A protein surface built from helix and strand, and covered largely in polar side chains, poses a problem of competition with water. A binder must repay each charge or amide it buries with a suitable partner, while fitting whatever nonpolar surface lies between them. The site considered here, on a ketosteroid isomerase-related protein from Pseudomonadota, mixed acidic, basic and aliphatic residues in this way, and the binder was a nanobody.

Target sequence: MSETHKTILQKANAAITQGDCEGFLAFCTDDTQWNFVGDRTLSGKQAVREWMATAYKEPPRFEVHRLIADGDFLSAVGEITLKDEAGKTARHAYCDVWRFRDGKLAELQAFVVEARLEGDAPARQG

Starting nanobody sequence: DVQLQASGGGSVQAGGSLRLSCVASQNIDSLFQMGWYRQVPGSQRERVALIVDDLVEYAGSVEGRFTISRDNAKNSIYLQMNNLKPEDSAVYYCRALGDNAYWGQGTQVTVSS

Predicted starting complex, target first:
Amino acid sequence: MSETHKTILQKANAAITQGDCEGFLAFCTDDTQWNFVGDRTLSGKQAVREWMATAYKEPPRFEVHRLIADGDFLSAVGEITLKDEAGKTARHAYCDVWRFRDGKLAELQAFVVEARLEGDAPARQG
Amino acid sequence: DVQLQASGGGSVQAGGSLRLSCVASQNIDSLFQMGWYRQVPGSQRERVALIVDDLVEYAGSVEGRFTISRDNAKNSIYLQMNNLKPEDSAVYYCRALGDNAYWGQGTQVTVSS
């Protein structure tokens, strides 16, 4: 049984949380294209590698909360904490829409918005 | 909905061992990522160990001392904690990710000098 797209993404994510950018890129197609909606598009592994070297100087802190798979597409919804140039951290909501090709990450449409996520989830009460 | 039940916490002297267990209410074949987290009062929850298929990862602070494992037949994951230190004291939570993320109830681990 081949690995599911959900498993492949989570293996790639595990690599980047350990600071292993090349480990993430190993799951991408050579021509992978990343569109950060409203910001920029990165074409090919080299462009992504160069972007990661500046954007992920520290491994990103993020958690996936939901995975929605259909055909070649996988949406990952969650939150990520990023630092700006001044070193100030902020929590963001994100939705990454991945398109797979031959079991690899071929296209990304990333929606990342700064949001007030702290403490608004209902507490579970027993 | 997936329910997770964590157990195996307790009090132990430094250098001791504990084994945490987390049982899922359904077959864990659909849970692509499982892991253990811990939280000390006043701090954010910290990821301690992660398992995705055959890939395992650990926080640097527990490297070489903790081992995560998975038993699909028992719908369970485990955290073997060896050479425990006072700074390992925390409430430990298991987390599973399938289509959604699910959290277990915490189990307290207390390590005394």
């Amino acid at each position: 049984m081949s690995e599911t797209h959900k498993t492949i993404l989570q293996k790639a994510n595990a690599a980047i949380t350990q600071g292993d950018c090349e480990g993430f890129l190993a799951f991408c197609t050579d021509d992978t294209q990343w569109n950060f909606v409203g910001d920029r598009t990165l074409s090919g592994k080299q462009a992504v590698r160069e972007w990661m070297a500046t954007a992920y100087k520290e491994p990103p802190r993020f958690e996936v909360h939901r995975l929605i798979a259909d055909g070649d597409f996988l949406s990952a919804v969650g939150e990520i904490t990023l630092k700006d140039e001044a070193g100030k951290t902020a929590r963001h909501a994100y939705c990454d829409v991945w398109r797979f090709r031959d079991g690899k990450l071929a296209e990304l449409q990333a929606f990342v918005v700064e949001a007030r996520l702290e403490g608004d989830a209902p507490a579970r009460q027993g | 909905d997936v329910q997770l039940q964590a157990s195996g916490g307790g009090s132990v002297q430094a250098g001791g061992s504990l084994r945490l267990s987390c049982v899922a209410s359904q077959n864990i074949d659909s849970l692509f990522q499982m892991g253990w987290y811990r939280q000390v009062p006043g701090s954010q929850r910290e990821r301690v160990a992660l398992i995705v298929d055959d890939l395992v990862e650990y926080a640097g602070s527990v490297e070489g001392r903790f081992t995560i494992s998975r038993d699909n037949a028992k719908n369970s994951i485990y955290l073997q904690m060896n050479n425990l230190k006072p700074e390992d004291s925390a409430v430990y939570y298991c987390r599973a990710l399938g289509d959604n993320a699910y959290w277990g109830q915490g189990t307290q681990v207390t390590v005394s000098s």

All structures and outcomes described here were predicted by a structural model and remain unverified by experiment. Residues are numbered sequentially along each chain, without an antibody numbering scheme. In each trial, a script made substitutions in the best nanobody so far, termed the baseline, whose binding loops are called CDR1, CDR2 and CDR3.

## Trial 1: Asp99 and Ala101

The first trial put serine in place of Asp99 and proline in place of Ala101, both in CDR3. Asp99 had formed a salt bridge with target Lys6, and the two residues had made backbone hydrogen bonds to target Leu67 and His65, respectively. Placed in the baseline, the pair shifted predicted binding unfavorably.

The nanobody adopted a different pose, with Ser99 grazing target Thr17 and Pro101 making no lasting contact. Proline lacks an amide hydrogen and serine a charge, so either could have loosened the loop's hold.

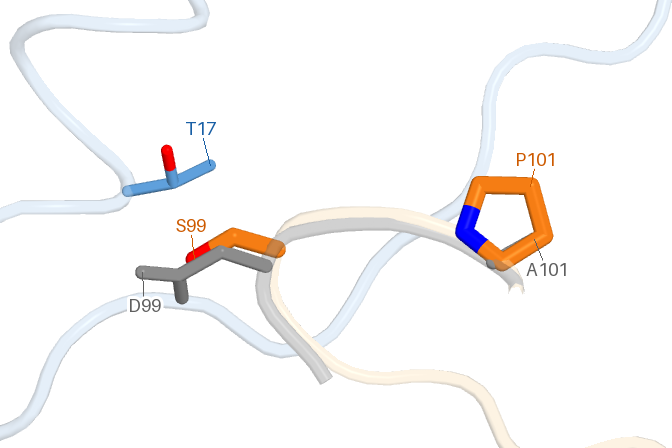
Serine at 99 and proline at 101, with target Thr17 and the old binder laid onto the new pose (old side chains gray, new ones orange, target residues blue). In every panel, a dashed line is a polar contact in that particular model; the text goes by what most predictions agree on, which may be fewer bonds.

## Trial 2: Leu97 and Gly98

Isoleucine was introduced in place of Leu97, and aspartate in place of Gly98. The CDR3 leucine had rested against target Gln10, Val64 and Leu67, while the glycine only brushed Leu67. Against the target, this binder was predicted to be a large regression from the baseline.

No reliable pose emerged. Branching close to the backbone at 97 may have spoiled the fit, or an added acid may have been unwelcome near target Glu3.

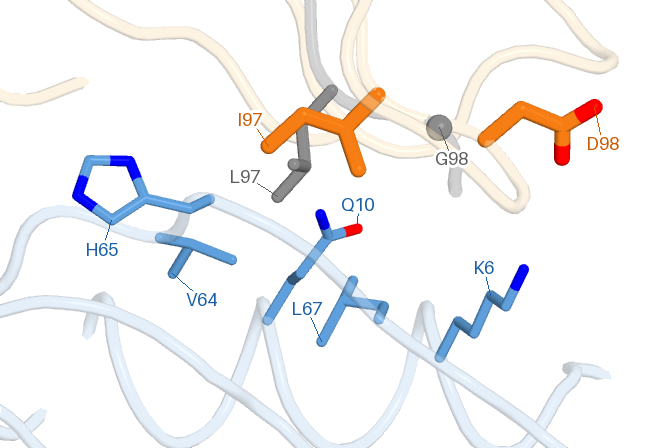
Isoleucine at 97 and aspartate at 98, with target Gln10, Val64 and Leu67.

## Trial 3: Asp53 and Asn100

This trial placed tyrosine in place of both Asp53 in CDR2 and Asn100 in CDR3. Asp53 had formed a salt bridge with target Lys11, though close to the like charge of Glu3, and Asn100 had hydrogen-bonded to target Arg66. Once both tyrosines were in the sequence, expected affinity was lower.

The complex could not be modelled with confidence. Bulky rings were plausibly poor replacements for compact polar groups facing basic side chains.

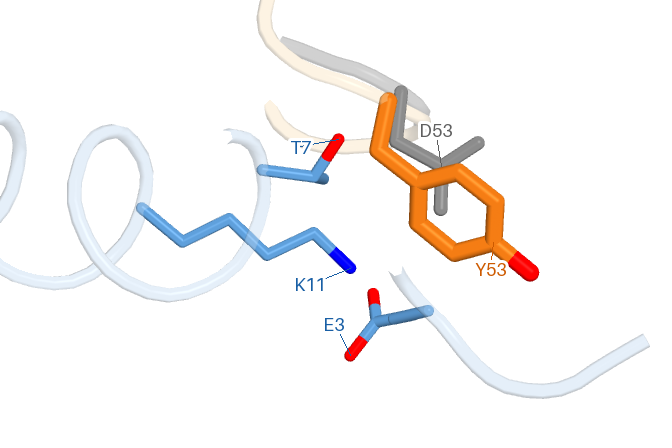
Tyrosine at 53, laid onto the earlier pose, with target Glu3, Thr7 and Lys11.

## Trial 4: Val52 and Gly98

The substitutions were isoleucine in place of Val52, which lay in CDR2 against target Gln10 and Lys11, and arginine in place of Gly98, which skimmed target Leu67. Under these changes, the modelled interface became stronger, and both were carried forward.

Ile52 kept the same partners, and Arg98 lightly touched target Glu3, Lys6 and Leu67. Binder Gln33 gained packing on target Gln10 as binder Leu97 lost it, and binder Asp99 replaced Asp53 as the acid close to target Glu3. Fuller packing by isoleucine or a positive charge near Glu3 could explain the gain.

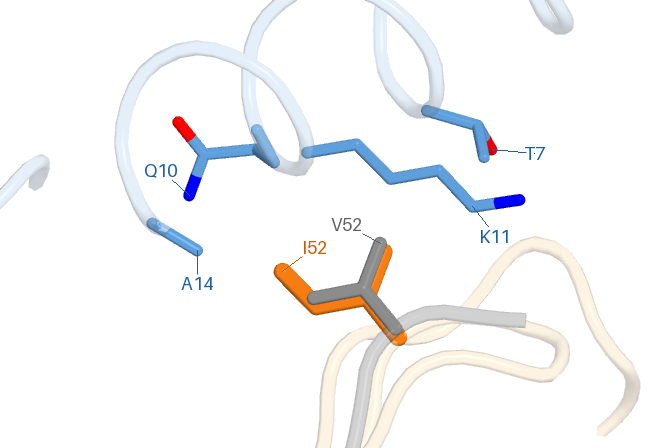
Isoleucine at 52, with target Thr7, Gln10, Lys11 and Ala14.

## Trial 5: Arg95 and Leu97

CDR3 received lysine in place of Arg95 and phenylalanine in place of Leu97. Arg95 had paired with target Glu63 and hydrogen-bonded to the backbone of Val64, while Leu97 contacted target Val64 and Leu67. Here the substitutions sharply lowered predicted binding.

The model settled on no dependable pose. Lysine kept the charge but lacked arginine's broad hydrogen-bonding group, and phenylalanine may have been too large for the leucine's space; the two effects could not be separated.

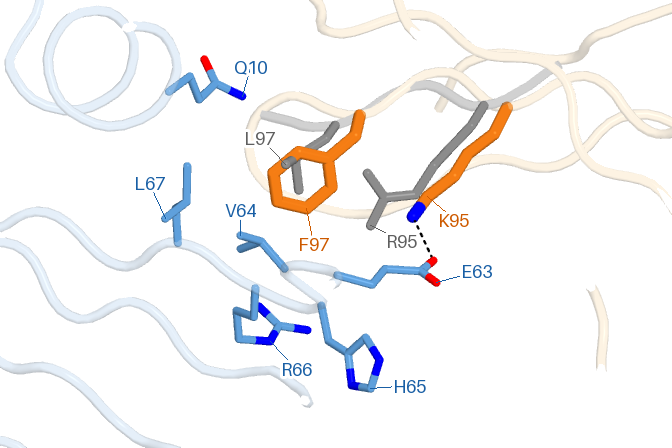
Lysine at 95 and phenylalanine at 97, with target Glu63, Val64 and Leu67.

## Trial 6: Leu31 and Arg98

Tyrosine in place of Leu31, in CDR1, was combined with isoleucine in place of Arg98. Leu31 had leaned on target Glu3, and Arg98 had made glancing contacts with target Glu3, Lys6 and Leu67. The computed verdict on the pair was worse binding.

Tyr31 met target Thr7 through packing and a backbone hydrogen bond, Ile98 stayed peripheral, and binder Gln33 lost its packing on target Gln10. That loss, or removal of the positive charge, may have outweighed the new contacts.

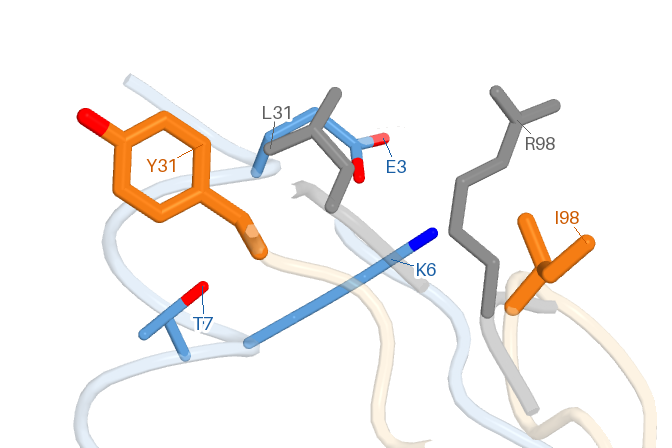
Tyrosine at 31 and isoleucine at 98, with target Glu3, Lys6 and Thr7.

## Trial 7: Tyr58 and Leu97

This variant carried tryptophan in place of Tyr58 and proline in place of Leu97. Tyr58, in CDR2, had made a backbone hydrogen bond to target Gln18, and Leu97 had covered target Val64 and Leu67. Introduced into the baseline, the pair shifted predicted binding very unfavorably.

No trustworthy pose was obtained. Tryptophan could in principle preserve a backbone bond, so proline, which shortens the side chain and constrains the loop, seemed the likelier cause.

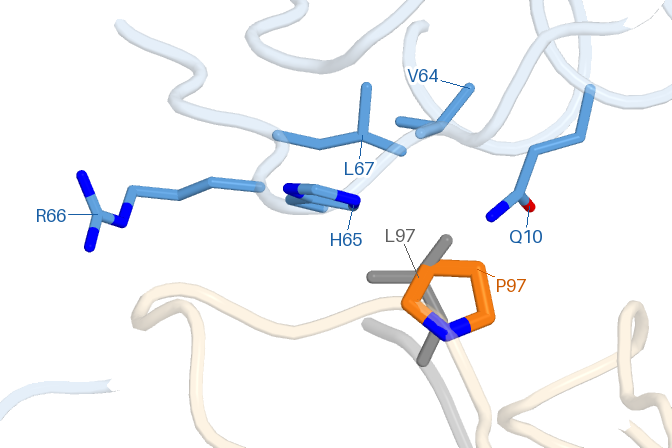
Proline at 97, with target Gln10, Val64 and Leu67.

## Trial 8: Asp99 and Asn100

Serine was put in place of Asp99, and glycine in place of Asn100. Asp99 had engaged target Lys6 and the Leu67 backbone while lying near Glu3, and Asn100 had bonded to target Arg66. The resulting binder registered as a large predicted step back from the baseline.

Its placement was uncertain. Removing the side chains that met two basic residues, while adding glycine's flexibility, may have unsettled CDR3 along the target strand.

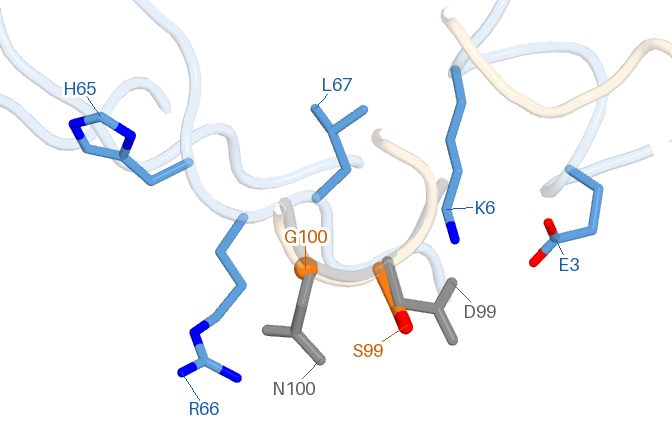
Serine at 99 and glycine at 100, laid onto the earlier pose, with target Lys6, Arg66 and Leu67.

## Trial 9: Gln33 and Asp54

The trial paired tyrosine in place of Gln33 with glutamate in place of Asp54. Gln33, in CDR1, had packed against and hydrogen-bonded to target Gln10, and Asp54, in CDR2, had formed a salt bridge with target Lys11. With both in the sequence, expected affinity was much lower.

Tyr33 kept the packing without the hydrogen bond, and Glu54 found no stable partner. Binder Ile52 also lost its packing on target Lys11, and binder Glu57 lost contacts with target Ala14 and Gln18, suggesting a general loosening along the helix.

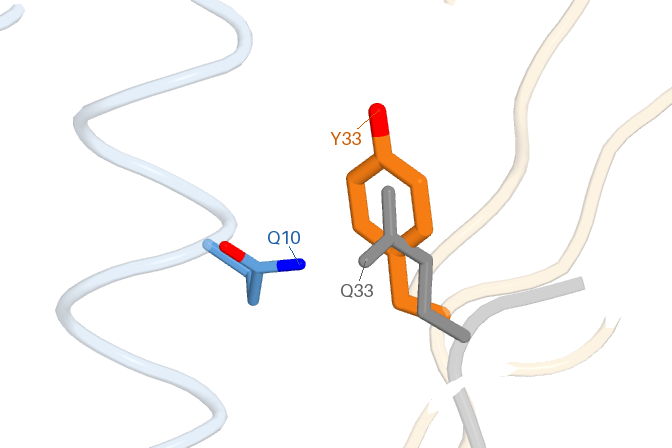
Tyrosine at 33, with target Gln10.

## Trial 10: Ser30 and Leu97

Glutamate in place of Ser30 accompanied serine in place of Leu97. Ser30, in CDR1, had no persistent target contact, whereas Leu97 sat on target Val64 and Leu67. Under this pair, the interface was predicted to become far weaker.

The pose could not be assigned reliably. A small hydroxyl side chain would cover those aliphatic residues poorly, although an effect of the added charge could not be excluded.

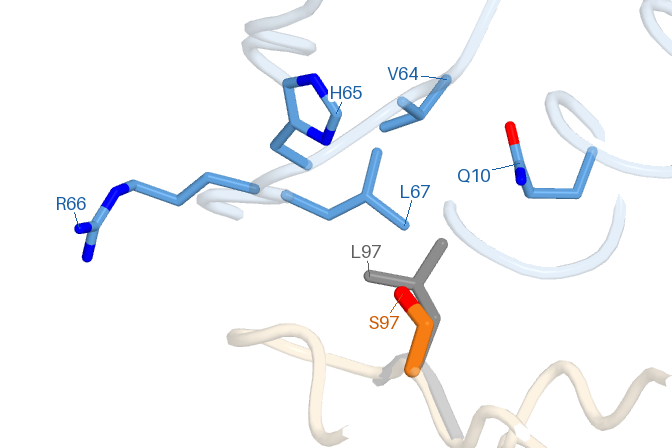
Serine at 97, laid onto the earlier pose, with target Gln10, Val64 and Leu67.

## Trial 11: Leu31 and Arg95

The nanobody received asparagine in place of Leu31, which had contacted target Glu3, and phenylalanine in place of Arg95, which had bonded to target Glu63 and the Val64 backbone. Here the substitutions kept predicted binding roughly steady, and the baseline was retained.

Asn31 and Phe95 only grazed target Thr4 and Val64, respectively. Binder Tyr37 lost its hydrogen bond to target Glu63, but binder Arg45 formed a salt bridge with that acid, and binder Gln44 bonded to target Thr81. These framework contacts may have compensated for Arg95.

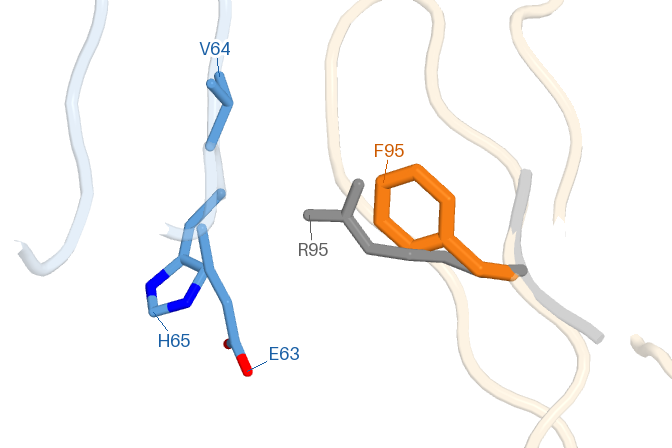
Phenylalanine at 95, with target Glu63, Val64 and His65.

## Trial 12: Phe32 and Asp53

Valine was introduced in place of Phe32, and glutamate in place of Asp53. In this baseline, Phe32 of CDR1 had no consistent target contact, while Asp53 formed a salt bridge with target Lys11. The computed verdict was better binding, and both substitutions entered the baseline.

Val32 nestled against target Lys6, Gln10 and Leu67, and Glu53 kept the salt bridge while packing against target Thr7 and Lys11. Packing on target Gln10 passed from binder Gln33 back to Leu97, and binder Asp54 lost its salt bridge. Valine probably fitted between helix and strand more readily than a ring, and glutamate offered extra reach, but neither was tested alone.

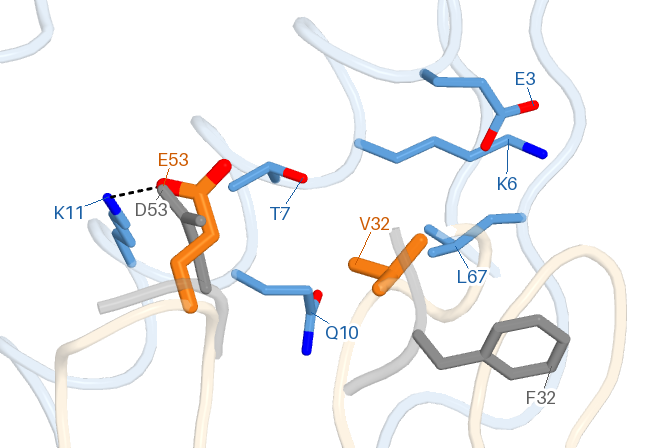
Valine at 32 and glutamate at 53, with target Lys6, Thr7, Gln10, Lys11 and Leu67.

## Trial 13: Glu57 and Asn100

This trial used isoleucine in place of Glu57 and arginine in place of Asn100. Glu57, in CDR2, had lain against target Ala14 and Gln18 and hydrogen-bonded to Thr17 and Gln18; Asn100 had bonded to target Arg66. Placed in the baseline, the pair left predicted binding about where it was, and was not kept.

Ile57 preserved only the packing, and Arg100 approached the like charges of target Arg66 and Arg124. Binder Arg47 gained a hydrogen bond to the backbone of target Phe62, but the contacts did not fully explain the tolerance.

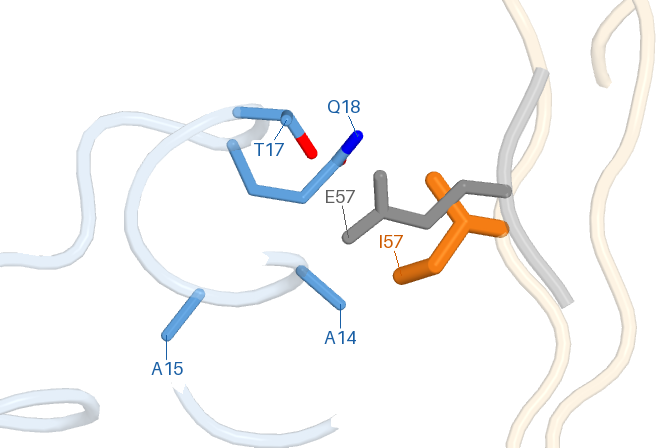
Isoleucine at 57, with target Ala14, Thr17 and Gln18.

## Trial 14: Val32 and Asp99

Lysine in place of Val32 was combined with asparagine in place of Asp99. Val32 had contacted target Lys6, Gln10 and Leu67, and Asp99 had paired backbone to backbone with target Leu67. Against the target, the variant was a severe predicted regression.

No convincing pose resulted. Asparagine could in principle retain the backbone bond, whereas lysine would bring a like charge toward target Lys6, though losing the acid at 99 may also have mattered.

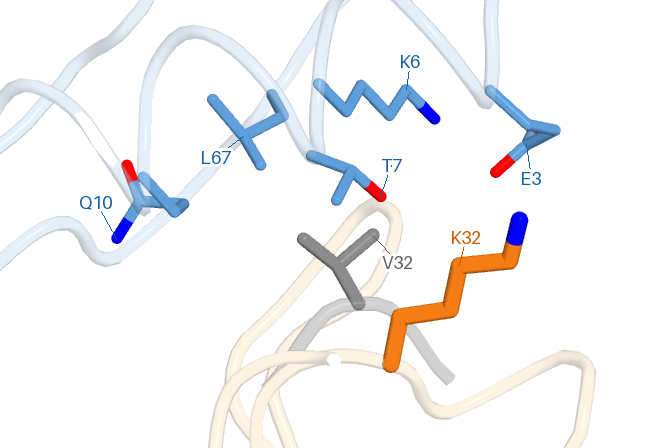
Lysine at 32, laid onto the earlier pose, with target Lys6, Gln10 and Leu67.

## Trial 15: Val32 and Arg95

The substitutions were tyrosine in place of Val32, which had spanned target Lys6, Gln10 and Leu67, and methionine in place of Arg95, which had bonded to target Glu63, Val64 and His65. Once they were present, computed affinity was lower.

Neither new residue held a lasting contact. Binder Tyr37 and Arg47 released target Glu63, although binder Arg45 paired with it and binder Arg98 paired with target Glu3. Tyrosine's disengagement resembled that of Phe32, suggesting that rings fitted poorly there, but methionine may have shared responsibility.

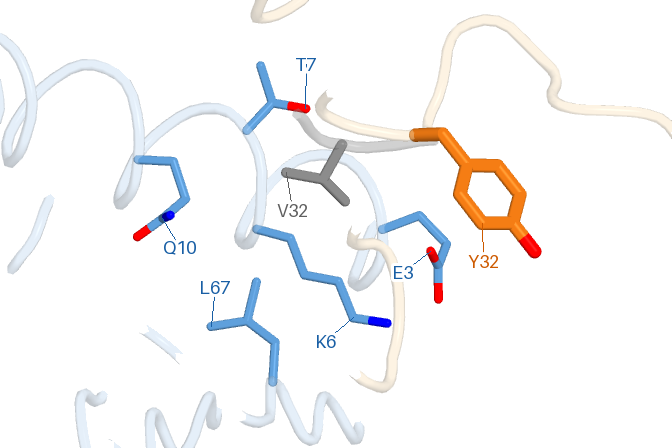
Tyrosine at 32, with target Lys6, Gln10 and Leu67.

## Trial 16: Ile52 and Leu55

CDR2 received valine in place of Ile52 and arginine in place of Leu55. Ile52 had rested on target Gln10 and Lys11, while Leu55 scarcely reached target Ala14. Under these substitutions, the modelled interface became weaker.

Val52 contacted target Gln10, Lys11 and Ala14. Arg55 lay along target Ala14, Ala15 and Gln18, hydrogen-bonding to Gln18 and forming a salt bridge with Asp20. However, binder Glu53 lost its salt bridge to target Lys11, and binder Glu57 lost contacts with target Ala14 and Gln18. The new interactions may have displaced more useful ones.

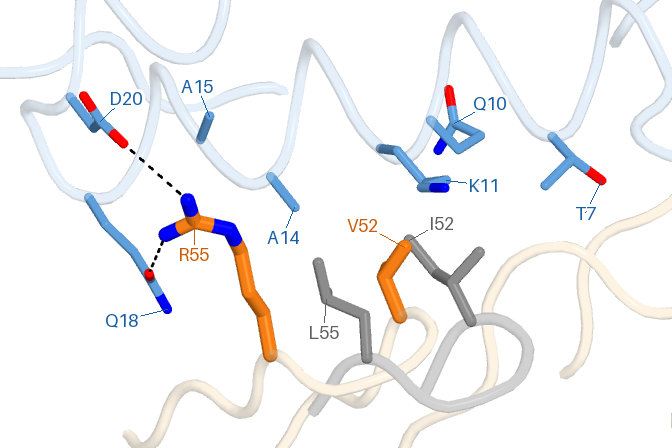
Valine at 52 and arginine at 55, with target Gln10, Lys11, Ala14, Gln18 and Asp20.

## Trial 17: Asp54 and Leu97

Glutamine was put in place of both Asp54, which by then had no regular target partner, and Leu97, which contacted target Gln10, Val64 and Leu67. Here the pair greatly lowered predicted binding.

Gln54 remained unengaged, and Gln97 exchanged the packing for a hydrogen bond to the backbone of target Val64. Despite new hydrogen bonds elsewhere, binder Val32 withdrew from target Lys6 and Gln10, and binder Gln33 lost its bond to Gln10. A polar residue at 97 probably disturbed this whole cluster.

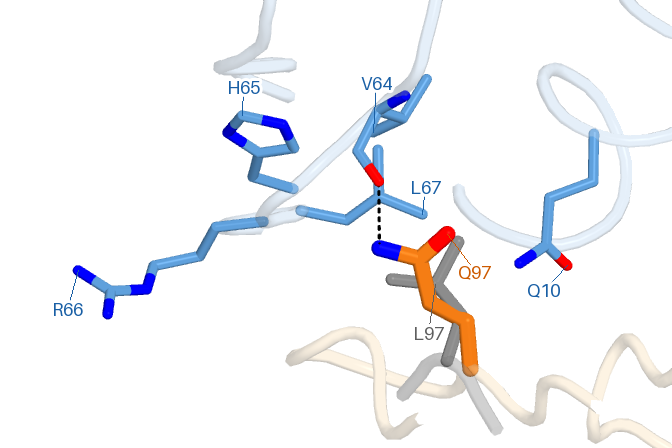
Glutamine at 97, with target Gln10, Val64 and Leu67.

## The resulting design and the site's preferences

The best design was that of trial 12, carrying Val32, Ile52, Glu53 and Arg98, and it was predicted to bind far better than the starting nanobody.

Final nanobody sequence: DVQLQASGGGSVQAGGSLRLSCVASQNIDSLVQMGWYRQVPGSQRERVALIIEDLVEYAGSVEGRFTISRDNAKNSIYLQMNNLKPEDSAVYYCRALRDNAYWGQGTQVTVSS

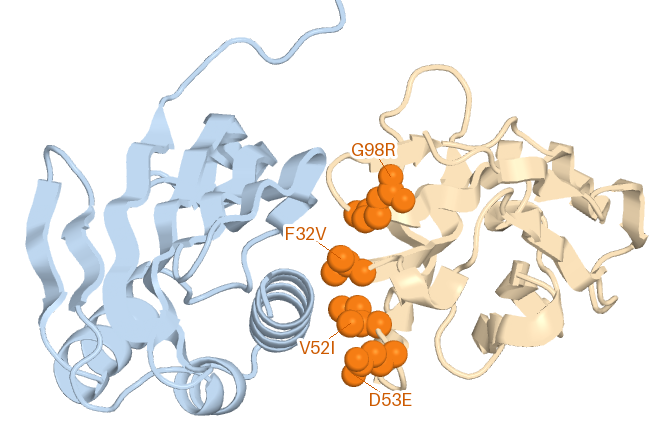
The whole final complex, with the target pale blue, the binder pale orange and side chains that differ from the start as orange spheres.

The predictions favored an aliphatic core, with binder Val32 and Leu97 meeting target Gln10 and Leu67. Every variant that replaced Leu97 fared far worse, and those with a ring or lysine at 32 trailed valine. Along the target helix, the favored binder offered Gln33 as a hydrogen-bonding partner for Gln10, Ile52 for packing, and Glu53 as an acid for Lys11. Along the target strand, it paired its backbone at 99 and 101 with Leu67 and His65, and met Glu63 with its own Tyr37, Arg47 and Arg95. Arginine at 98 and aspartate at 99 also appeared worth keeping.

Binder positions 31, 57, 95 and 100 each tolerated a change in one pairing, although Arg95 may have needed another arginine to stand in for it. The predictions disfavored variants that put proline or glycine in the strand-pairing segment, put tyrosine at 33 or 53, or gained peripheral contacts at the expense of established ones. Because substitutions were always made in pairs, each preference for a single position remained an inference.